# A nanobody at the surface of a DUF4286 protein

The target is a DUF4286 domain-containing protein from Capnocytophaga, possibly represented here by a single domain. Its site combines a helical surface, neighbouring strands and a loop.

Target sequence: MYVYNLTAVVEQSVLADWQEWFAAVYEPTLAAQEGLKVRVYKVLGAEEAQFAIHHEMSSTSDLQEFVKGQLQALVNQASKRFGEKVLFFGTTLHLNKEF

Starting nanobody: QVQLQESGGGLVQPGGSLRLSCAASGRGFSFYAMGWFRQAPGKGREFVASISGGDGDTDYTDSVKGRFTISRDNAKNTMYLQMNNLKPEDTATYYCARGINFLPNSDEDYYAHWGQGTQVTVSS

Structure prediction before any mutation:
Amino acid sequence: MYVYNLTAVVEQSVLADWQEWFAAVYEPTLAAQEGLKVRVYKVLGAEEAQFAIHHEMSSTSDLQEFVKGQLQALVNQASKRFGEKVLFFGTTLHLNKEF
Amino acid sequence: QVQLQESGGGLVQPGGSLRLSCAASGRGFSFYAMGWFRQAPGKGREFVASISGGDGDTDYTDSVKGRFTISRDNAKNTMYLQMNNLKPEDTATYYCARGINFLPNSDEDYYAHWGQGTQVTVSS
Repeated sequence: MYVYNLTAVVEQSVLADWQEWFAAVYEPTLAAQEGLKVRVYKVLGAEEAQFAIHHEMSSTSDLQEFVKGQLQALVNQASKRFGEKVLFFGTTLHLNKEF
Repeated sequence: QVQLQESGGGLVQPGGSLRLSCAASGRGFSFYAMGWFRQAPGKGREFVASISGGDGDTDYTDSVKGRFTISRDNAKNTMYLQMNNLKPEDTATYYCARGINFLPNSDEDYYAHWGQGTQVTVSS
């Protein structure tokens, strides 16, 4: 099981607009993607609103194709819309242990 | 305001080496991809190399692969381009650029901030 974690750090001044865009664009776009499960976590205790968005697939090659395609397109769209008021970074994870 | 300042350009013989630096001001340097572009007289600006924010993944245009190395030092807010085995075709003004996010890109439209450029001339 493989996860691409996308972290978004959102300035308070654009948080409402971010949430509206996310619900109107990000969610519907990815809901149609087969084999993809998305979980959105809000990071507790952060000064700015922070979200950890987990994109889960069973295949590392399918995940890489998704990241280089649809995910990059969404991140670029968000960056053009929100500028420096939303910061992103991403990390690829593999389930190492479960118990 | 983000400002980018290139340095390290100059005149060098074919086969020689130069190291370009790009000093960035502003916050969050490590969250942004950085890129090098170049423009020869009478030509459009072309992609040379990029380095992602975060994990530092790199990409190069084919004509410089194996000769040029992009790197970054996030503690110094500085990006570098090591240019080896320089050829007359590498003669251009070299620009550093900061991306709109952490994703590297060969398309200049994905870079929001640009330096003033530094001249590299490869000549006998």

Numbering runs sequentially along each chain, without an antibody scheme. All structures and binding effects here come from computation, not measurement. Every substitution is in the binder, and each trial is compared with the parent sequence, the best design up to that point.

## 1. Leu103Arg, Asn105Ser and His113Ser

In CDR3, Leu103 rests against target Gln72 and Val75, Asn105 grazes target Asn76, and His113 hydrogen-bonds to target Glu84. The predicted change in binding is a decrease. Arg103 hydrogen-bonds to Gln72 but leaves Val75, and neither serine makes lasting contact. Losing nonpolar packing and the histidine's bond may outweigh the gain.

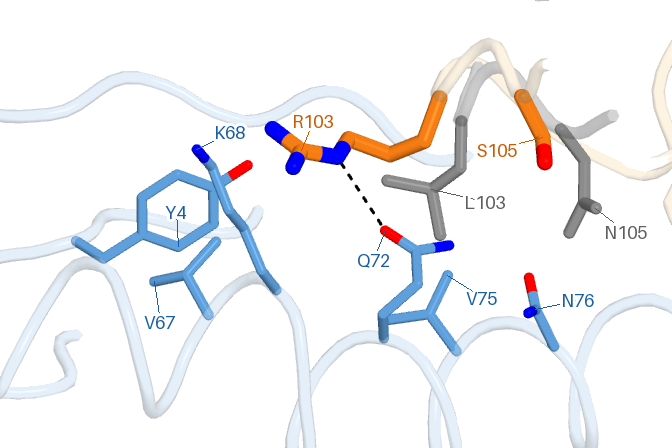
Leu103Arg and Asn105Ser near target Gln72, Val75 and Asn76, with old side chains gray, new ones orange and target residues blue. The close-ups each come from a single predicted structure, whose polar contacts are dashed; the text counts only contacts that most of the models share.

## 2. Gly53Ala and Ile100Leu

Gly53 in CDR2 has no stable contact, while Ile100 in CDR3 lies against target Ser79 and Lys80. The variant is likely a poorer binder than the parent sequence. Ala53 also stays clear, and Leu100 retains only Lys80. Moving the side chain's branch point may spoil the fit against the helix.

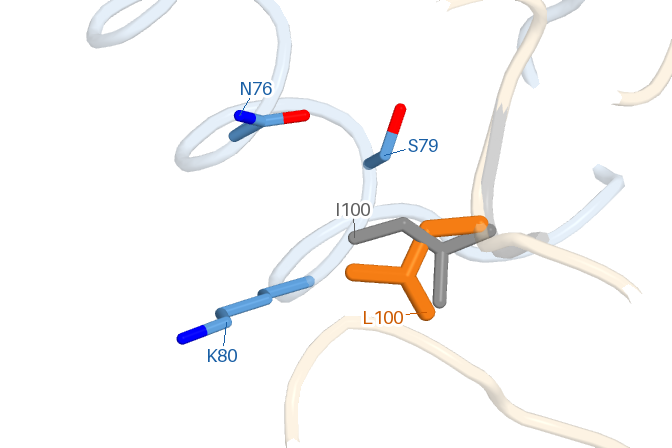
Ile100Leu beside target Asn76, Ser79 and Lys80.

## 3. Ile100Leu and Phe102Glu

Ile100 touches target Ser79 and Lys80, and Phe102 in CDR3 covers target Leu6, Phe88, Phe89 and Gly90. This variant is predicted to be a weaker binder. Leu100 now meets Asn76 and Lys80, with a backbone hydrogen bond to Ser79. Glu102 hydrogen-bonds to target Tyr4 but gives up Leu6 and Gly90. A carboxylate is costly to bury and probably ill suited to this nonpolar patch.

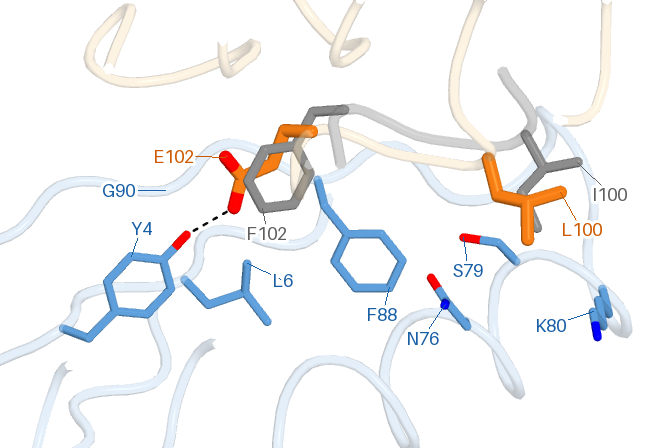
Phe102Glu and Ile100Leu with target Tyr4, Leu6, Lys80 and Phe88.

## 4. Phe102Leu and Tyr110Phe

Phe102 occupies the patch around target Phe88, and Tyr110 in CDR3 leans on target Asn76 and Lys80. The predicted advantage goes to the parent sequence. Leu102 keeps most of the patch but misses Gly90, while Phe110 keeps both partners. Either the smaller side chain at 102 or the missing hydroxyl at 110 could be responsible.

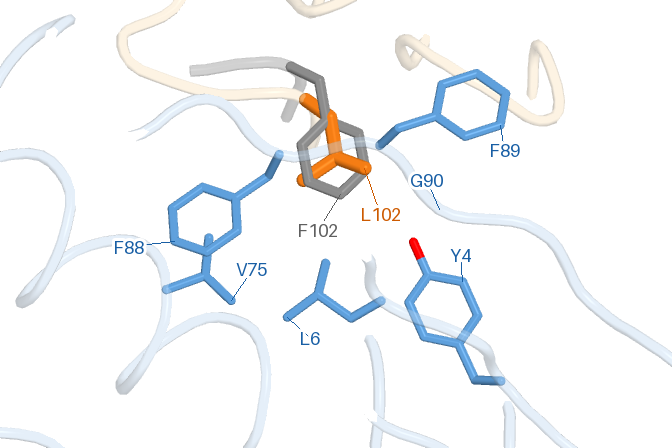
Phe102Leu among target Leu6, Phe88, Phe89 and Gly90.

## 5. Arg98Lys and Tyr110Gln

Arg98, at the base of CDR3, forms a salt bridge with target Glu84, and Tyr110 contacts target Asn76 and Lys80. The variant is modelled to perform far worse than the parent sequence. Lys98 preserves the bridge, but Gln110 only brushes the helix. The lost ring is a plausible cause, though lysine may also be an imperfect substitute for arginine.

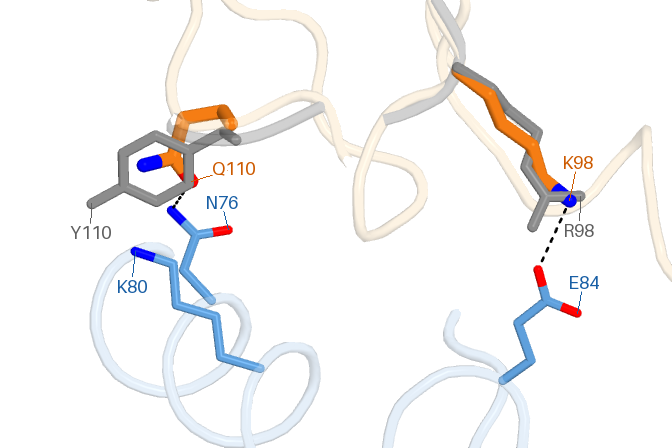
Tyr110Gln and Arg98Lys with target Asn76, Lys80 and Glu84.

## 6. Phe31Gly and Ile100Tyr

Phe31 in CDR1 sits on target Leu87 and Phe89, and Ile100 on target Ser79 and Lys80. Much weaker binding is computed, with no reliable placement of the nanobody. New contacts therefore cannot be read, but glycine removes a nonpolar surface and tyrosine may crowd the helix.

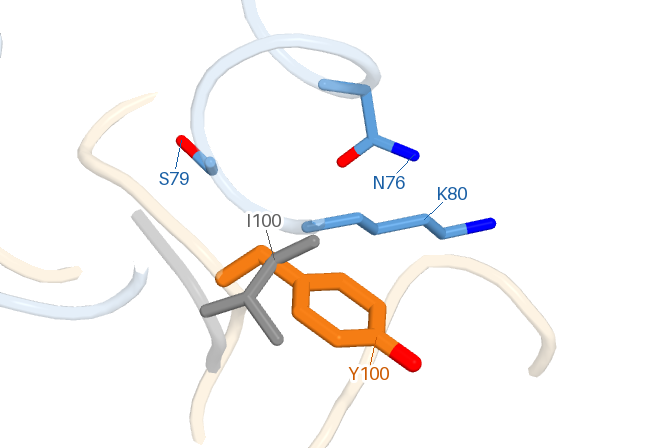
Ile100Tyr with target Asn76, Ser79 and Lys80.

## 7. Phe31Met and Tyr110Trp

Phe31 bridges target Leu87 and Phe89, while Tyr110 lies along target Asn76 and Lys80. Predicted binding falls sharply. Met31 holds only Leu87, and binder Phe102 also loses Phe89. Trp110 keeps its partners. Uncovering Phe89 may contribute, although these modest contact changes hardly explain so large a fall.

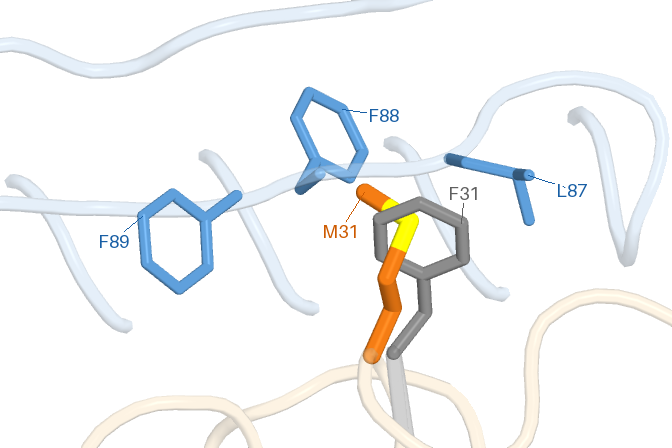
Phe31Met beside target Leu87, Phe88 and Phe89.

## 8. Ile100Pro, Phe102Tyr and Tyr110Lys

Ile100 and Tyr110 both touch target Lys80 on the helix, and Phe102 covers the strands. The variant is likely a far poorer binder, and its position on the target is uncertain. Proline could distort CDR3, the added hydroxyl could be buried without a partner, and lysine could repel Lys80.

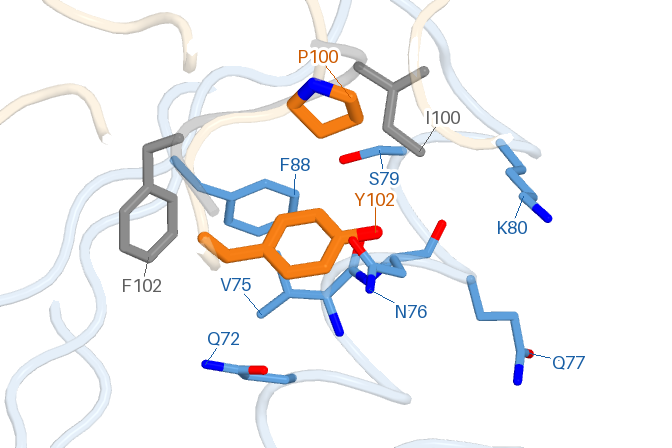
Phe102Tyr and Ile100Pro, overlaid on the parent's pose, with target Val75, Ser79, Lys80 and Phe88.

## 9. Tyr32Phe and Asn101Asp

Tyr32 in CDR1 contacts target Leu87. Asn101 in CDR3 nestles against target Val75 and Ser79 and hydrogen-bonds to Asn76 and Ser79. This variant is predicted to bind much more weakly, and no dependable complex emerges. Aspartate lacks the amide's hydrogen-bond donor and brings charge into a close fit, a plausible penalty that cannot be separated from the change at 32.

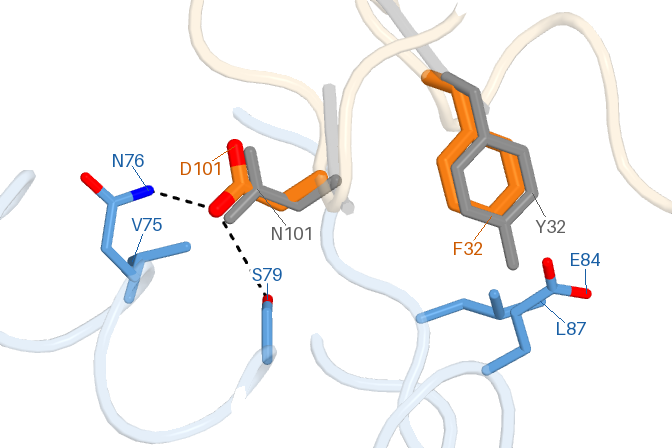
Asn101Asp and Tyr32Phe with target Val75, Asn76, Ser79 and Leu87.

## 10. Arg98Thr and Phe102Val

Arg98 pairs with target Glu84, and Phe102 spans target Leu6 and Phe88 through Gly90. The prediction strongly favors the parent sequence. Thr98 makes no lasting contact, and Val102 reaches only Phe88. Both side chains appear too short, and new hydrogen bonds from binder Asp55 to target Thr92 do not compensate.

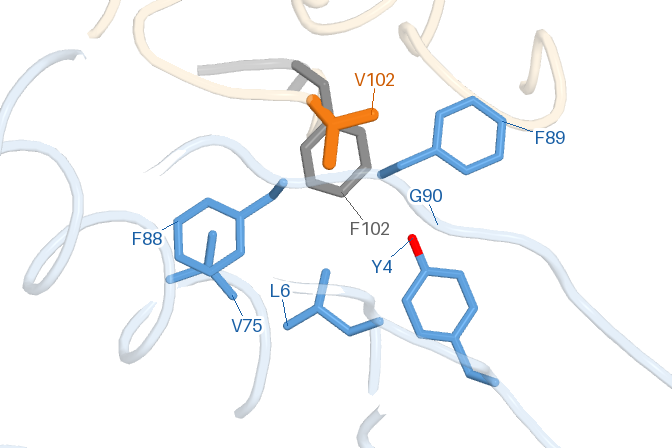
Phe102Val among target Leu6, Phe88, Phe89 and Gly90.

## 11. Leu103Phe and Ser106Thr

Leu103 touches target Gln72 and Val75, whereas Ser106 in CDR3 has no regular partner. The variant is modelled to perform better and becomes the parent sequence. Phe103 keeps both contacts and extends to target Val67, while Thr106 stays clear. Binder Ile100 adds packing on Asn76 and a backbone hydrogen bond to Ser79. The ring's greater nonpolar reach is the likeliest explanation, though it is not tested alone.

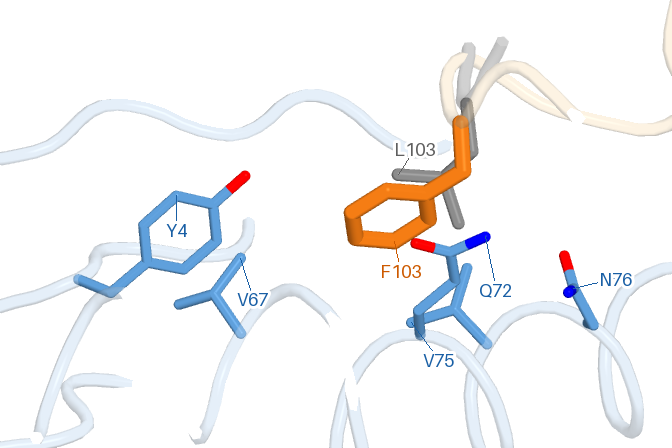
Leu103Phe against target Val67, Gln72 and Val75.

## 12. Gly28Phe and Asp55Phe

Neither Gly28 in CDR1 nor Asp55 in CDR2 touches the target consistently. Tighter binding is computed, and both substitutions are carried forward. Phe28 settles on target Glu84 and Leu87, and Phe55 on target Thr91, while binder His113 loses its bond to Glu84. The rings may help by widening the interface.

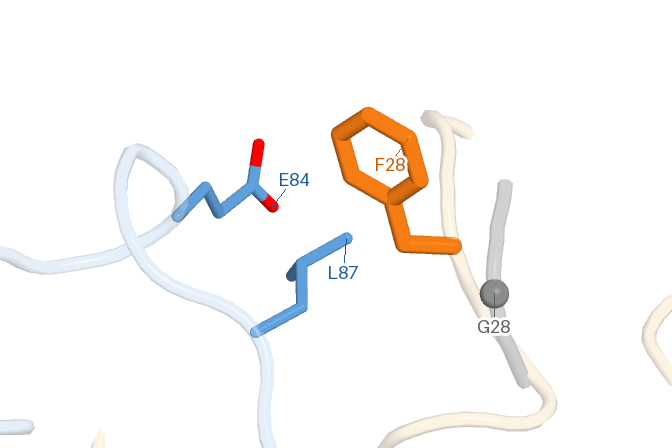
Gly28Phe beside target Glu84 and Leu87.

## 13. Phe28Thr and Phe55Asp

Phe28 lies on target Glu84 and Leu87, and Phe55 on target Thr91. Predicted binding is about unchanged, so the parent sequence stays. Thr28 merely skims Leu87, and Asp55 makes no stable contact. The contacts do not explain the tie, which cautions against crediting the previous gain to ring packing alone.

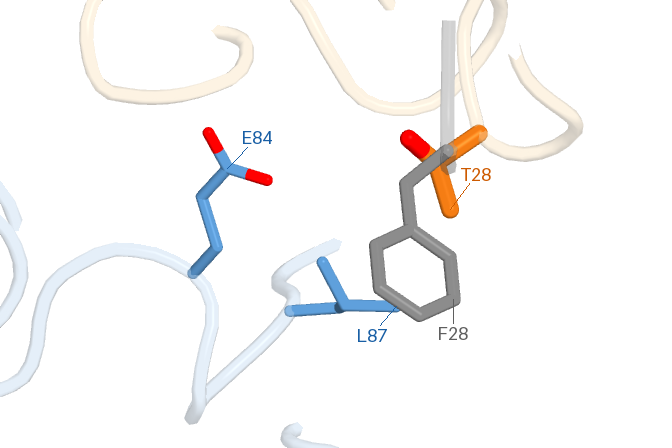
Phe28Thr beside target Glu84 and Leu87.

## 14. Pro104Gly, Asn105Gln and Asp109Glu

In CDR3, Pro104 and Asn105 just graze target Gln72, and Asp109 has no consistent partner. The variant is likely a better binder and becomes the parent sequence. Gln105 hydrogen-bonds to target Gln72 and Asn76, and Glu109 forms a salt bridge with target Lys80. Binder Ile100 loses its backbone bond to Ser79. An extra methylene probably brings each polar group within reach, and Gly104, itself out of contact, may let the loop adjust.

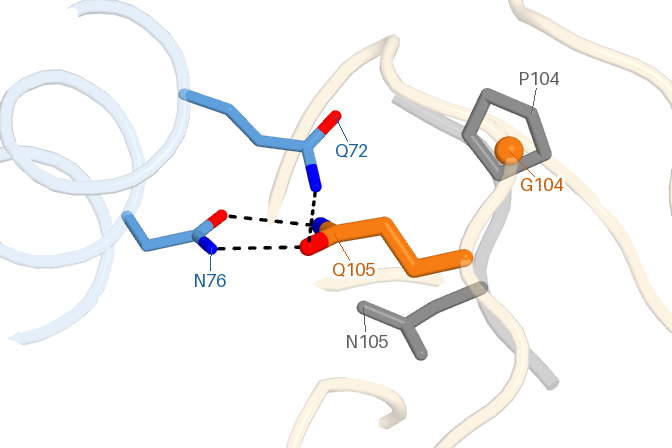
Asn105Gln and Pro104Gly near target Gln72 and Asn76.

## 15. Arg98Asp and Phe102Asn

Arg98 holds its salt bridge to target Glu84, and Phe102 covers the nonpolar strand patch. This variant is expected to be a much weaker binder. Asp98 loses the bridge, Asn102 touches only target Phe88, and binder Gln105 loses its bond to Gln72. Reversed charge and a small polar side chain probably leave both sites poorly matched.

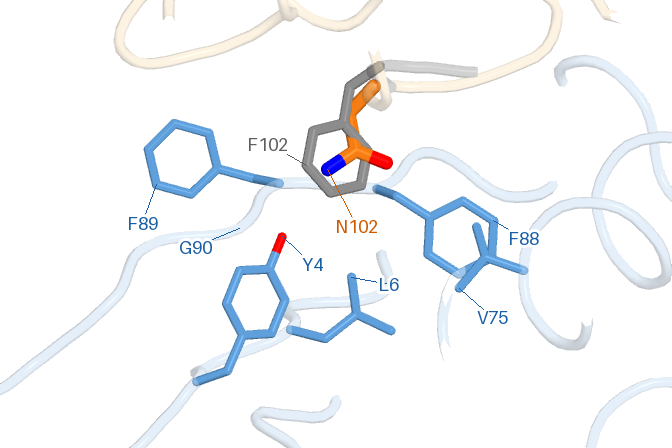
Phe102Asn among target Leu6, Phe88, Phe89 and Gly90.

## 16. Asn101Tyr and Phe103Tyr

Asn101 hydrogen-bonds to target Asn76 and Ser79, and Phe103 covers target Val67, Gln72 and Val75. The parent sequence has a large predicted advantage, and the variant cannot be placed with confidence. A ring at 101 may be too bulky for the asparagine's niche, and a hydroxyl at 103 may sit badly among the valines.

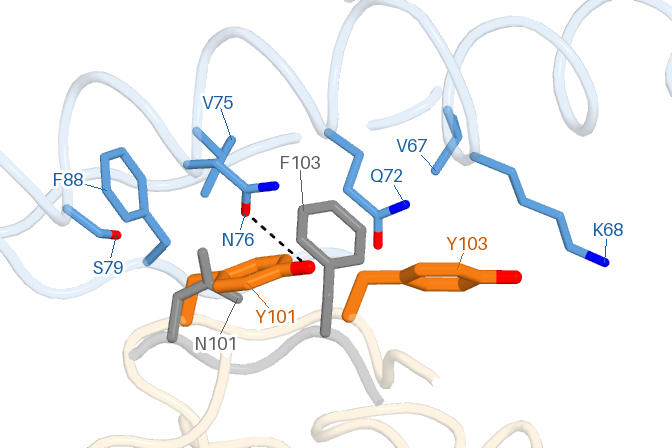
Asn101Tyr and Phe103Tyr with target Val67, Val75, Asn76 and Ser79.

## 17. Phe28Met and Phe103Pro

Phe28 contacts target Glu84 and Leu87, while Phe103 lies over target Val67, Gln72 and Val75. The variant is modelled to perform far worse, with no trustworthy binding geometry. Since position 28 accepted threonine in trial 13, suspicion falls on proline, which removes the aromatic ring and constrains the backbone.

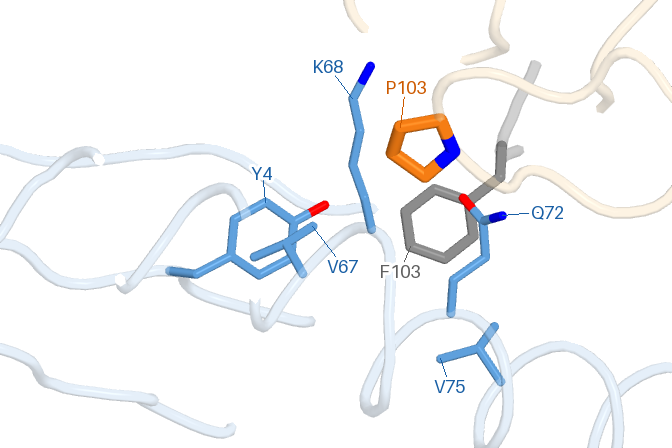
Phe103Pro, overlaid on the parent's pose, with target Val67, Gln72 and Val75.

## 18. Phe55His, Gln105Tyr and Tyr110Arg

In this parent, Phe55 touches target Phe89 and Thr91, Gln105 bonds to target Gln72 and Asn76, and Tyr110 rests on Asn76 and Lys80. Far weaker binding is computed. His55 and Tyr105 keep their predecessors' contacts, and His55 adds hydrogen bonds to Thr91 and the Gly90 backbone. Arg110, however, sets a positive charge beside Lys80, and binder Glu109 loses its salt bridge. Repulsion is the most plausible cause.

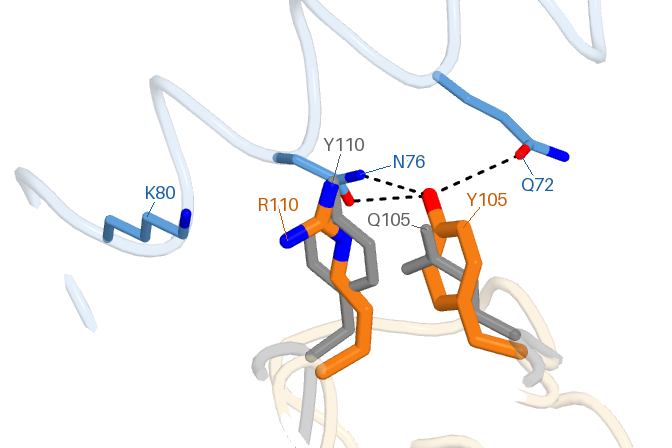
Gln105Tyr and Tyr110Arg with target Gln72, Asn76 and Lys80.

## What the target asks of a binder

The best design comes from trial 14 and is predicted to bind far better than the start, with a confidently modelled interface. It carries Gly28Phe, Asp55Phe, Leu103Phe, Pro104Gly, Asn105Gln, Ser106Thr and Asp109Glu.

Final nanobody: QVQLQESGGGLVQPGGSLRLSCAASGRFFSFYAMGWFRQAPGKGREFVASISGGFGDTDYTDSVKGRFTISRDNAKNTMYLQMNNLKPEDTATYYCARGINFFGQTDEEYYAHWGQGTQVTVSS

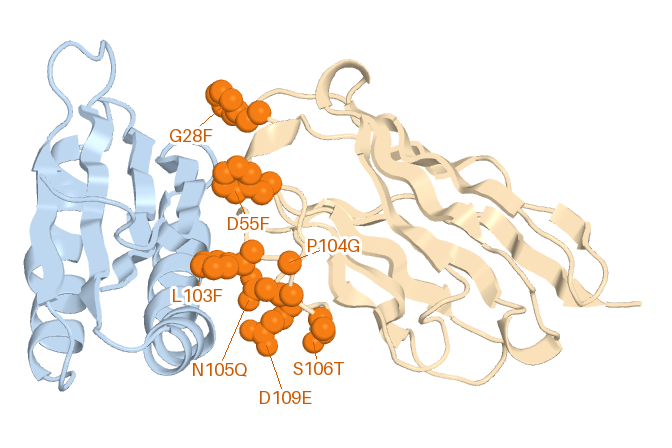
The final complex, with the target pale blue, the binder pale orange and side chains that differ from the start as orange spheres.

The predictions favor an interface carried by CDR3. Binder Phe102 covers the target's nonpolar strand patch, Phe103 reaches target Val67 and Val75, and Ile100 and Tyr110 lie against target Asn76 and Lys80. Amides at binder positions 101 and 105 supply hydrogen bonds to the helix, while Arg98 and Glu109 complement target Glu84 and Lys80. In CDR1, Phe31 and Tyr32 cover target Leu87. Binder positions 28 and 55 appear more permissive.

Because every trial combines substitutions, individual preferences remain inferences. The predictions argue against smaller or more polar side chains at binder position 102, charge or bulk at 101, proline at 100 or 103, removal of the positive charge at 98, and placing a positive charge at 110 beside target Lys80.